Biochemist: The target is a CoA-binding protein from Methanosarcinaceae: MNDAESFWEGNSYLIVTDRSKPAIKLTIDELKNRGLSVQALDIKDLGASQVQAALEALSLPVEKVVIGITAMEPADIIQYLLGRGCEDIWVHWRTDTEKVREMASGTAGNIMTGKCPMLYLGSGLSIHGMHRLIARSFGKY

The starting design is a 63-residue minibinder: SFRREVKRDYRELARIARELAGPDEPAASSDEYPGMTADQFIARLDATDDEAELLRLAASLPV

Computed backbone of the complex, before any changes:
């Protein structure tokens, strides 16, 4: 089982979202449907100081982190979470910036990029099989 | 059928995008399909018969 597959076998997830990606909403919903521990941090409409305050209020580290945001540079949030002891971080495809990809090539933590959670959260979501096939056709598998 | 399943799945994804962003906000865009609201995307999705065009249209929705 590769690292991307094993990521979704966790028991506790922190999801950082700005509500810009439908796949992230589906991910939150599916993990909750599985009865897993899910914390969703929604940064939409928050300024930088409010985002920082919200991060500082979290109980960290968390076993698995999923980040899908476009409102600010995700690398800044990743750096904070790594500093607080998080080790497994999934950065949603289409939100992995150049800075995120540079961090992922480094030695700290396990940062996954370029992949959509929906390709891995299979049998519990009826529409994801067809999404997987379509994404495979465009090379996003 | 493949086209019916793609339309079903992407209609639902577009409805989620509308819920997240609002009905008047662009939900889908590409070079071939310049910015569309979720409702415009759904209408075009439903009208598309060509399988290859359907897949390119589906790719314009940033899931």

How does it sit?

Structural biologist: Mainly along its first helix. The binder's F2, E5, V6, D9, Y10 and E12 cover the target's I127, M130 and I134, with Y10 hydrogen-bonding to the target's H131. Further along, I16 and L20 meet the target's R19, P22, K25 and L26. The third helix reaches the target's I134 and F138, and the terminal V63 makes backbone hydrogen bonds to the target's A23 and H92. All structures and binding effects here are computed and would need experimental confirmation.

Biochemist: Call the best design so far the parent. Would a mutant with E5->D, L20->I and L55->Q bind better or worse?

Structural biologist: Far worse, by prediction, with no reliable placement. In the parent, these positions touch the target's M130, R19 and I134, respectively. Putting polar glutamine against I134 may cost hydrophobic contact, but all three change together.

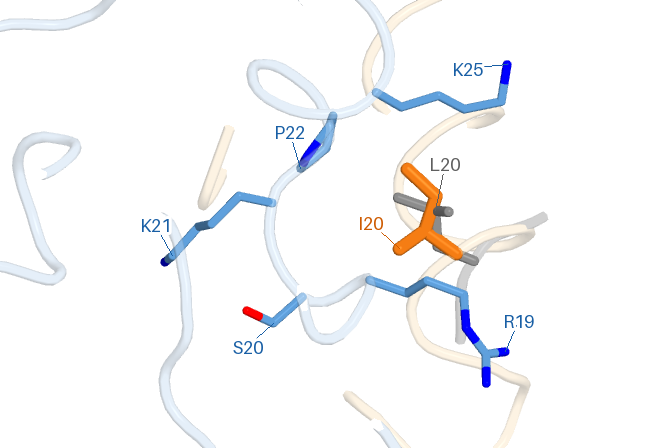
L20->I overlaid on the parent's pose near the target's R19, P22 and K25, with the old side chain gray, the new one orange and target residues blue. Only one of the repeated predictions is pictured each time, with dashes for its possible hydrogen bonds; the text goes by what most predictions agree on, which may be fewer bonds.

Biochemist: Do R8->L, E19->R and L20->M hurt binding?

Structural biologist: Yes, badly in the model, which finds no convincing pose. Of these first-helix residues, only L20 has a steady contact in the parent, with the target's R19. A new arginine near that positively charged patch could be repelled.

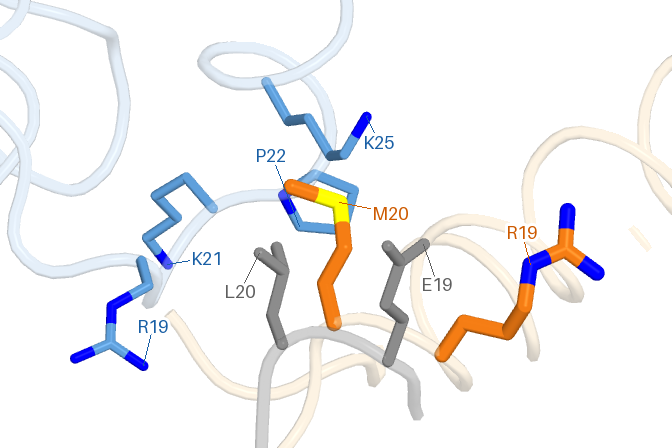
L20->M and E19->R overlaid on the parent's pose near the target's R19, K21 and K25.

Biochemist: Evaluate D9->E, L20->E and P62->N: better binder, worse, or equivalent?

Structural biologist: A better predicted binder, and the new parent. The longer E9 keeps the target's I127 and M130 and adds H131. E20 lies against both R19 and K25 of the target, where negative charge plausibly suits. In the tail, N62 gives up proline's contact with the target's R94 and only grazes K21 and P22. The binder's A17 also gains contact with P22.

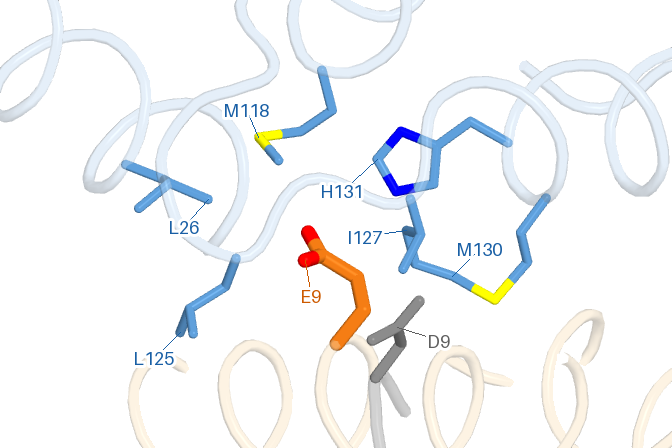
D9->E beside the target's I127, M130 and H131.

Biochemist: Up, down or flat after E5->S and L55->Y?

Structural biologist: Down, as computed. Serine loses E5's faint touch on the target's M130. In the third helix, L55 rests against the target's F138, whereas tyrosine meets I134, and the binder's L13 picks up I127. The contacts don't clearly explain the decline.

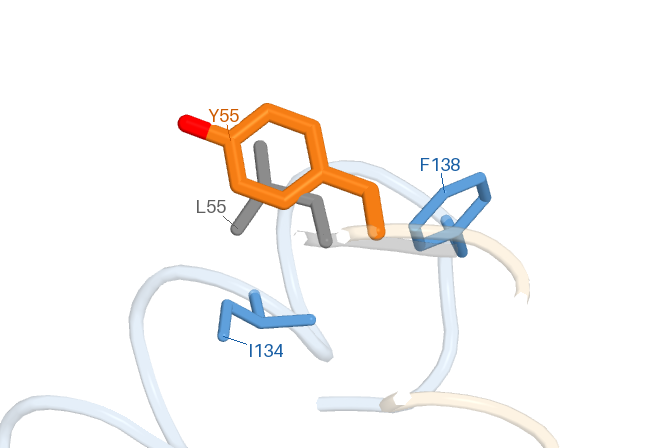
L55->Y with the target's I134 and F138.

Biochemist: Do Q40->E, A43->E and N62->G make it a better binder?

Structural biologist: No, a far worse one is predicted, with no settled pose. Q40 and A43, in the second helix, have no steady target contact, and N62 has very little. Glycine might loosen the tail that holds V63 in place.

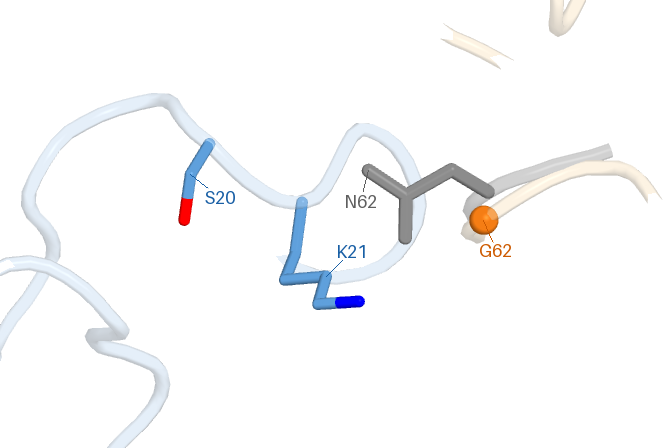
N62->G near the target's S20 and K21.

Biochemist: What would you expect from A17->I and R56->N?

Structural biologist: Probably much weaker binding; the model cannot place this mutant reliably. In the parent, A17 touches the target's P22 and R56 brushes F138. Isoleucine's branching near the backbone may fit poorly, or asparagine may destabilize the third helix.

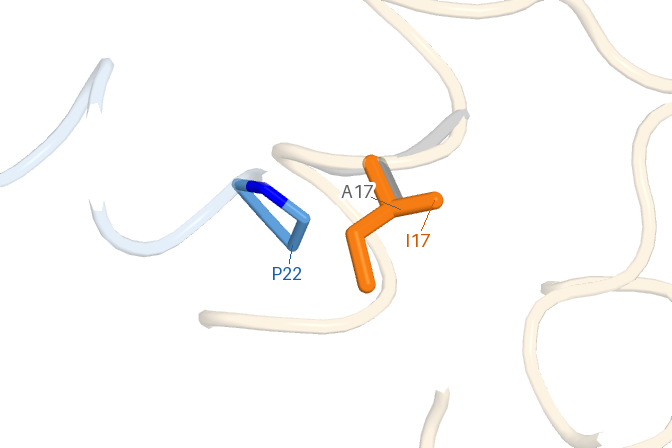
A17->I overlaid on the parent's pose beside the target's P22.

Biochemist: Would R8->V with V63->W bind better or worse than the parent?

Structural biologist: Much worse, the prediction says, and the pose is uncertain. R8 has no steady partner, but V63 sits against the target's W93 while its backbone bonds to A23 and H92. Tryptophan may be too bulky there, though valine at 8 could also weaken the helix.

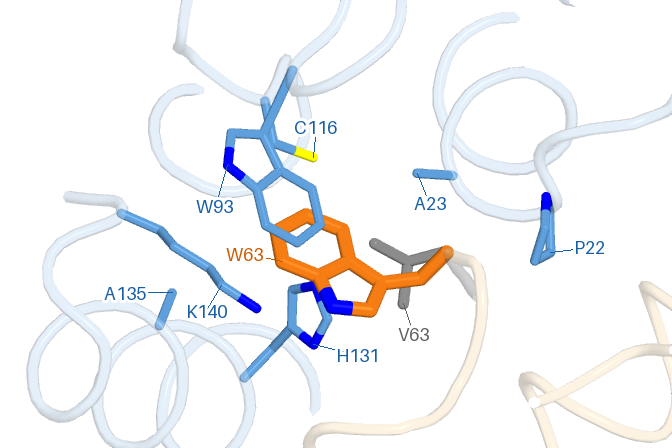
V63->W among the target's A23, W93, C116 and H131.

Biochemist: Do F41->Y, L61->F and V63->I hurt?

Structural biologist: No, they are predicted to help, and all three pass into the parent. Position 41 stays off the interface. In the tail, F61 reaches the target's P22, which leucine does not. I63 loses the bond to the target's H92 but keeps the one to A23, and its packing extends from W93 to A23, M118 and H131. Fuller hydrophobic contact at both positions is a reasonable explanation.

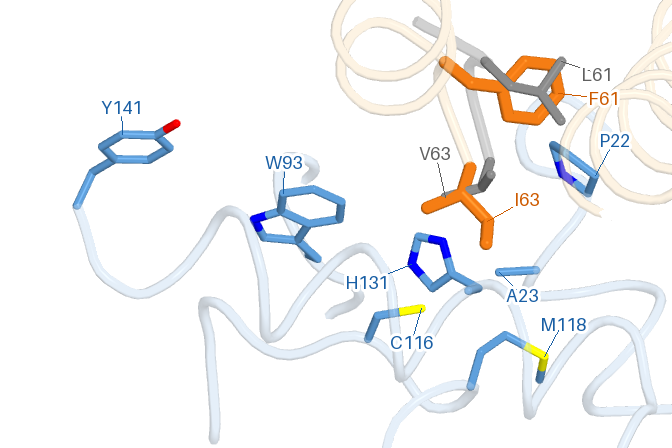
V63->I and L61->F with the target's P22, A23, W93, M118 and H131.

Biochemist: How do you rate I16->L with L55->P?

Structural biologist: As a far worse binder in the model, without a trustworthy pose. The parent's I16 nestles among the target's P22, K25 and L26, and L55 meets F138. Proline probably disrupts the third helix, so this says little about leucine at 16.

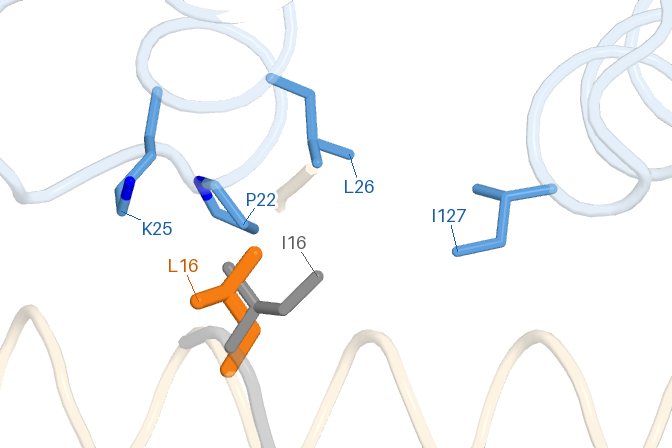
I16->L beside the target's P22, K25 and L26.

Biochemist: Which way does binding go with E5->Y, A17->F and I63->R?

Structural biologist: Sharply down, by prediction, despite added contacts. Where E5 only skims the target's M130, Y5 lies against it and L125, and hydrogen-bonds to the backbone of L125 and S126. F17 meets the target's P22 more fully than alanine. R63 keeps the A23 bond and W93 contact and regains the H92 bond, but loses packing with the target's A23, M118 and H131. A charge in that largely nonpolar pocket may be the cost.

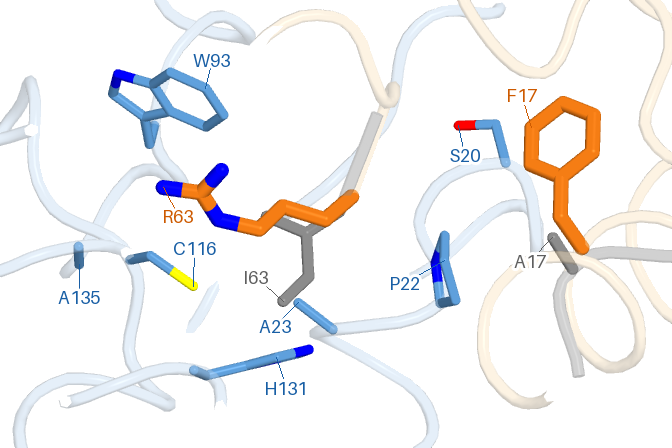
I63->R and A17->F with the target's P22, A23, W93 and H131.

Biochemist: Do R8->I and A17->F improve the binder?

Structural biologist: Yes, the model says they do, and this becomes the parent. Position 8 still has no steady contact, while F17 turns a light touch on the target's P22 into proper packing. Aromatic rings often sit well against proline. The binder's F2 and L55 also gain the target's M130 and I134, and A21 gains a backbone hydrogen bond to K44, although I63 loses M118. So F17 alone is unlikely to explain the previous mutant's drop, but I can't separate its benefit from that of I8.

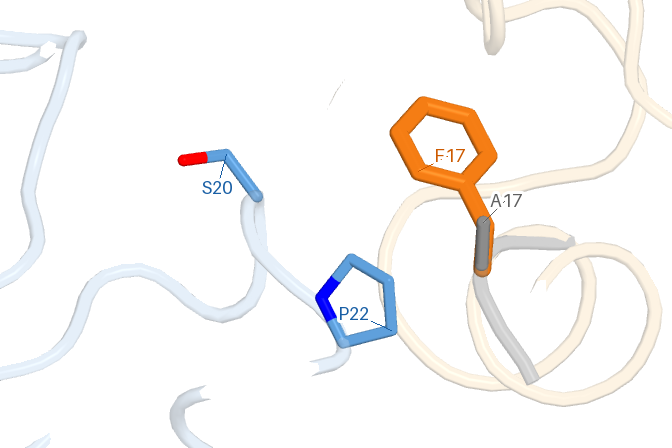
A17->F beside the target's S20 and P22.

Biochemist: What should I16->Y, E20->N and A21->K do to binding?

Structural biologist: Probably weaken it greatly. Y16 trades the target's L26 for R19. N20 loses the target's K25, though its backbone bonds to K44. At 21, lysine touches the target's S20 but lacks alanine's backbone bonds to R19 and K44. Removing an acid and adding a base beside this positive patch looks unfavorable. A few contacts appear elsewhere, but E9 loses the target's M130 and I63 loses H131.

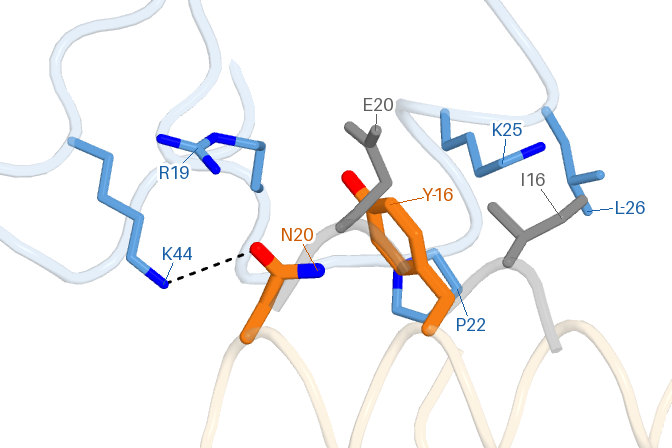
I16->Y and E20->N with the target's R19, P22, K25, L26 and K44.

Biochemist: Is R56->D with S60->N better or worse than the parent?

Structural biologist: Neither; it is predicted to be about the same, and the parent stays. Neither third-helix position has a steady contact beforehand, and afterwards D56 just brushes the target's Y141. The pose shifts, with F2, E5 and V6 leaving the target's M130 and I63 picking it up, so those three contacts may be replaceable.

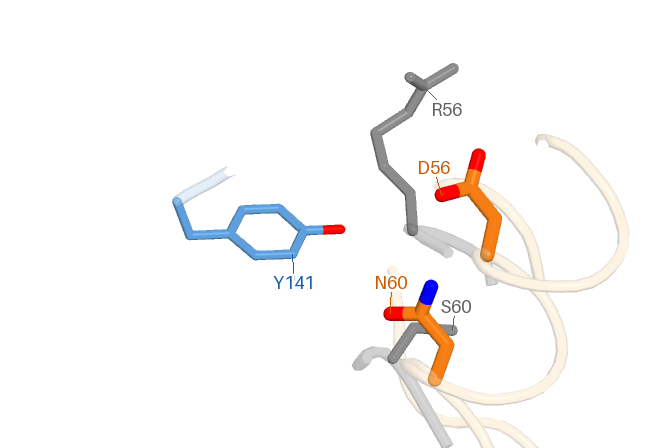
R56->D and S60->N with the target's Y141.

Biochemist: Do E5->Y, I16->P and E20->K harm binding?

Structural biologist: Yes, severely in the prediction, and no dependable pose emerges. Besides changing a contact with the target's M130, this puts proline into the first helix where I16 meets P22, K25 and L26. It also reverses the charge facing the target's R19 and K25. Either the proline or the lysine could be enough.

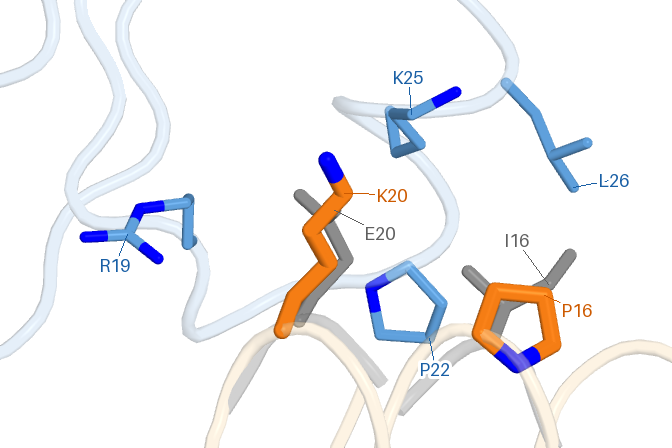
E20->K and I16->P overlaid on the parent's pose near the target's R19, P22, K25 and L26.

Biochemist: What is the verdict on F2->H, E5->D and L13->N?

Structural biologist: A much worse predicted binder, with its position unresolved. The parent's F2 and E5 lie against the target's M130, and L13 lightly touches P22 and L26. Histidine and asparagine make that face more polar, and aspartate and asparagine are poor helix formers, so both packing and fold may suffer.

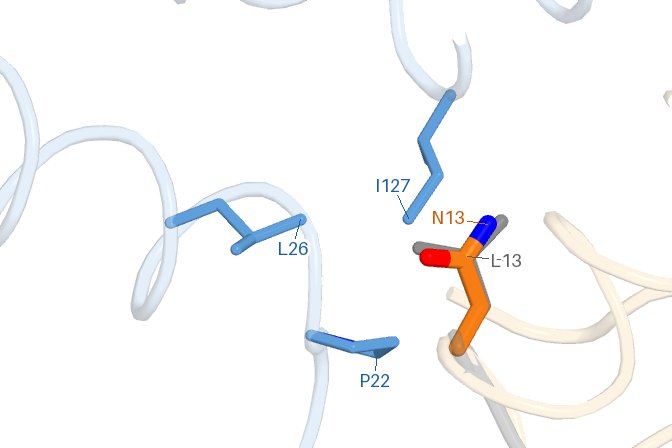
L13->N overlaid on the parent's pose near the target's P22, L26 and I127.

Biochemist: Up, down or flat for F2->L, E9->W and L13->V?

Structural biologist: Far down, as modelled. Both L2 and the unchanged E5 lose the target's M130. W9 keeps the target's I127 and M130 and adds S126, but gives up glutamate's packing and hydrogen bond with H131, which may matter. V13 stays as marginal as leucine, and I63 regains the target's W93.

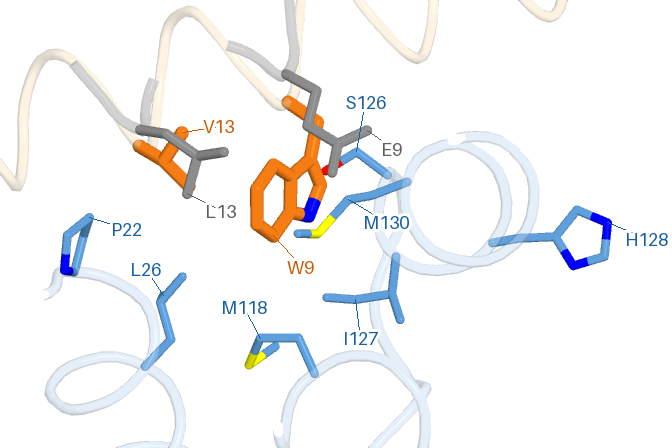
E9->W and L13->V with the target's P22, L26, S126, I127 and M130.

Biochemist: Do F2->W, E9->D and I63->L give a better binder?

Structural biologist: No, a far worse one is expected. W2 still meets the target's M130. L63 keeps the target's A23 and H131 and adds W93 and C116, and A59 gains a backbone bond to R94. The shorter D9 hydrogen-bonds to the target's S126 and the backbone of I127, but no longer reaches H131. That loss is a plausible cause, though it isn't isolated.

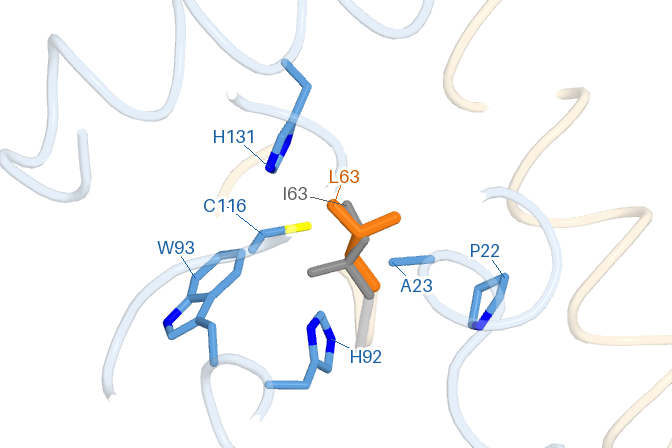
I63->L among the target's A23, W93, C116 and H131.

Biochemist: Which design comes out best overall?

Structural biologist: The one carrying R8->I, D9->E, A17->F, L20->E, F41->Y, L61->F, P62->N and V63->I. It is predicted to bind far better than the start, with a confidently modelled interface. Its sequence is: SFRREVKIEYRELARIFREEAGPDEPAASSDEYPGMTADQYIARLDATDDEAELLRLAASFNI

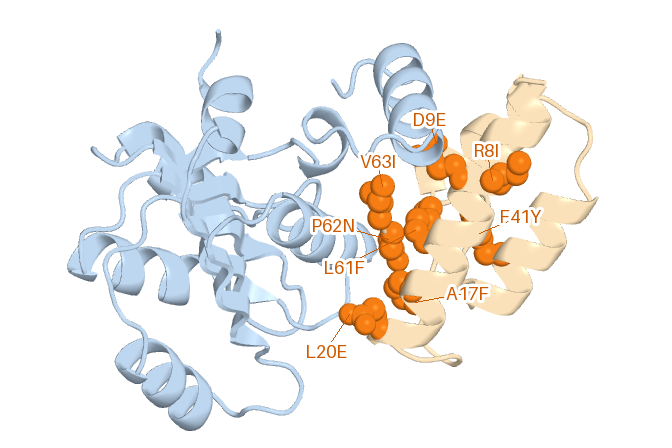
The final complex, with the target pale blue, the binder pale orange and side chains that differ from the start as orange spheres.

Biochemist: So what does this target want from a binder?

Structural biologist: The predictions favor an intact first helix spanning two patches. Against the target's I127, M130, H131 and I134, they favor nonpolar V6 and L55, Y10 as a hydrogen-bonding aromatic, and a glutamate at 9 long enough to reach H131. Around the target's P22, they favor hydrophobic I16, F17 and F61, with acidic E20 facing R19 and K25 and a small alanine at 21. At the terminus, they favor a medium-sized hydrophobic residue such as I63, its backbone bonded to the target's A23.

They disfavor prolines within the helices, positive charge at 19 to 21, polar replacements on the hydrophobic face, and tryptophan or arginine at 63. Since every mutant combines mutations, these preferences are inferences, and extra contacts alone do not guarantee better predicted binding.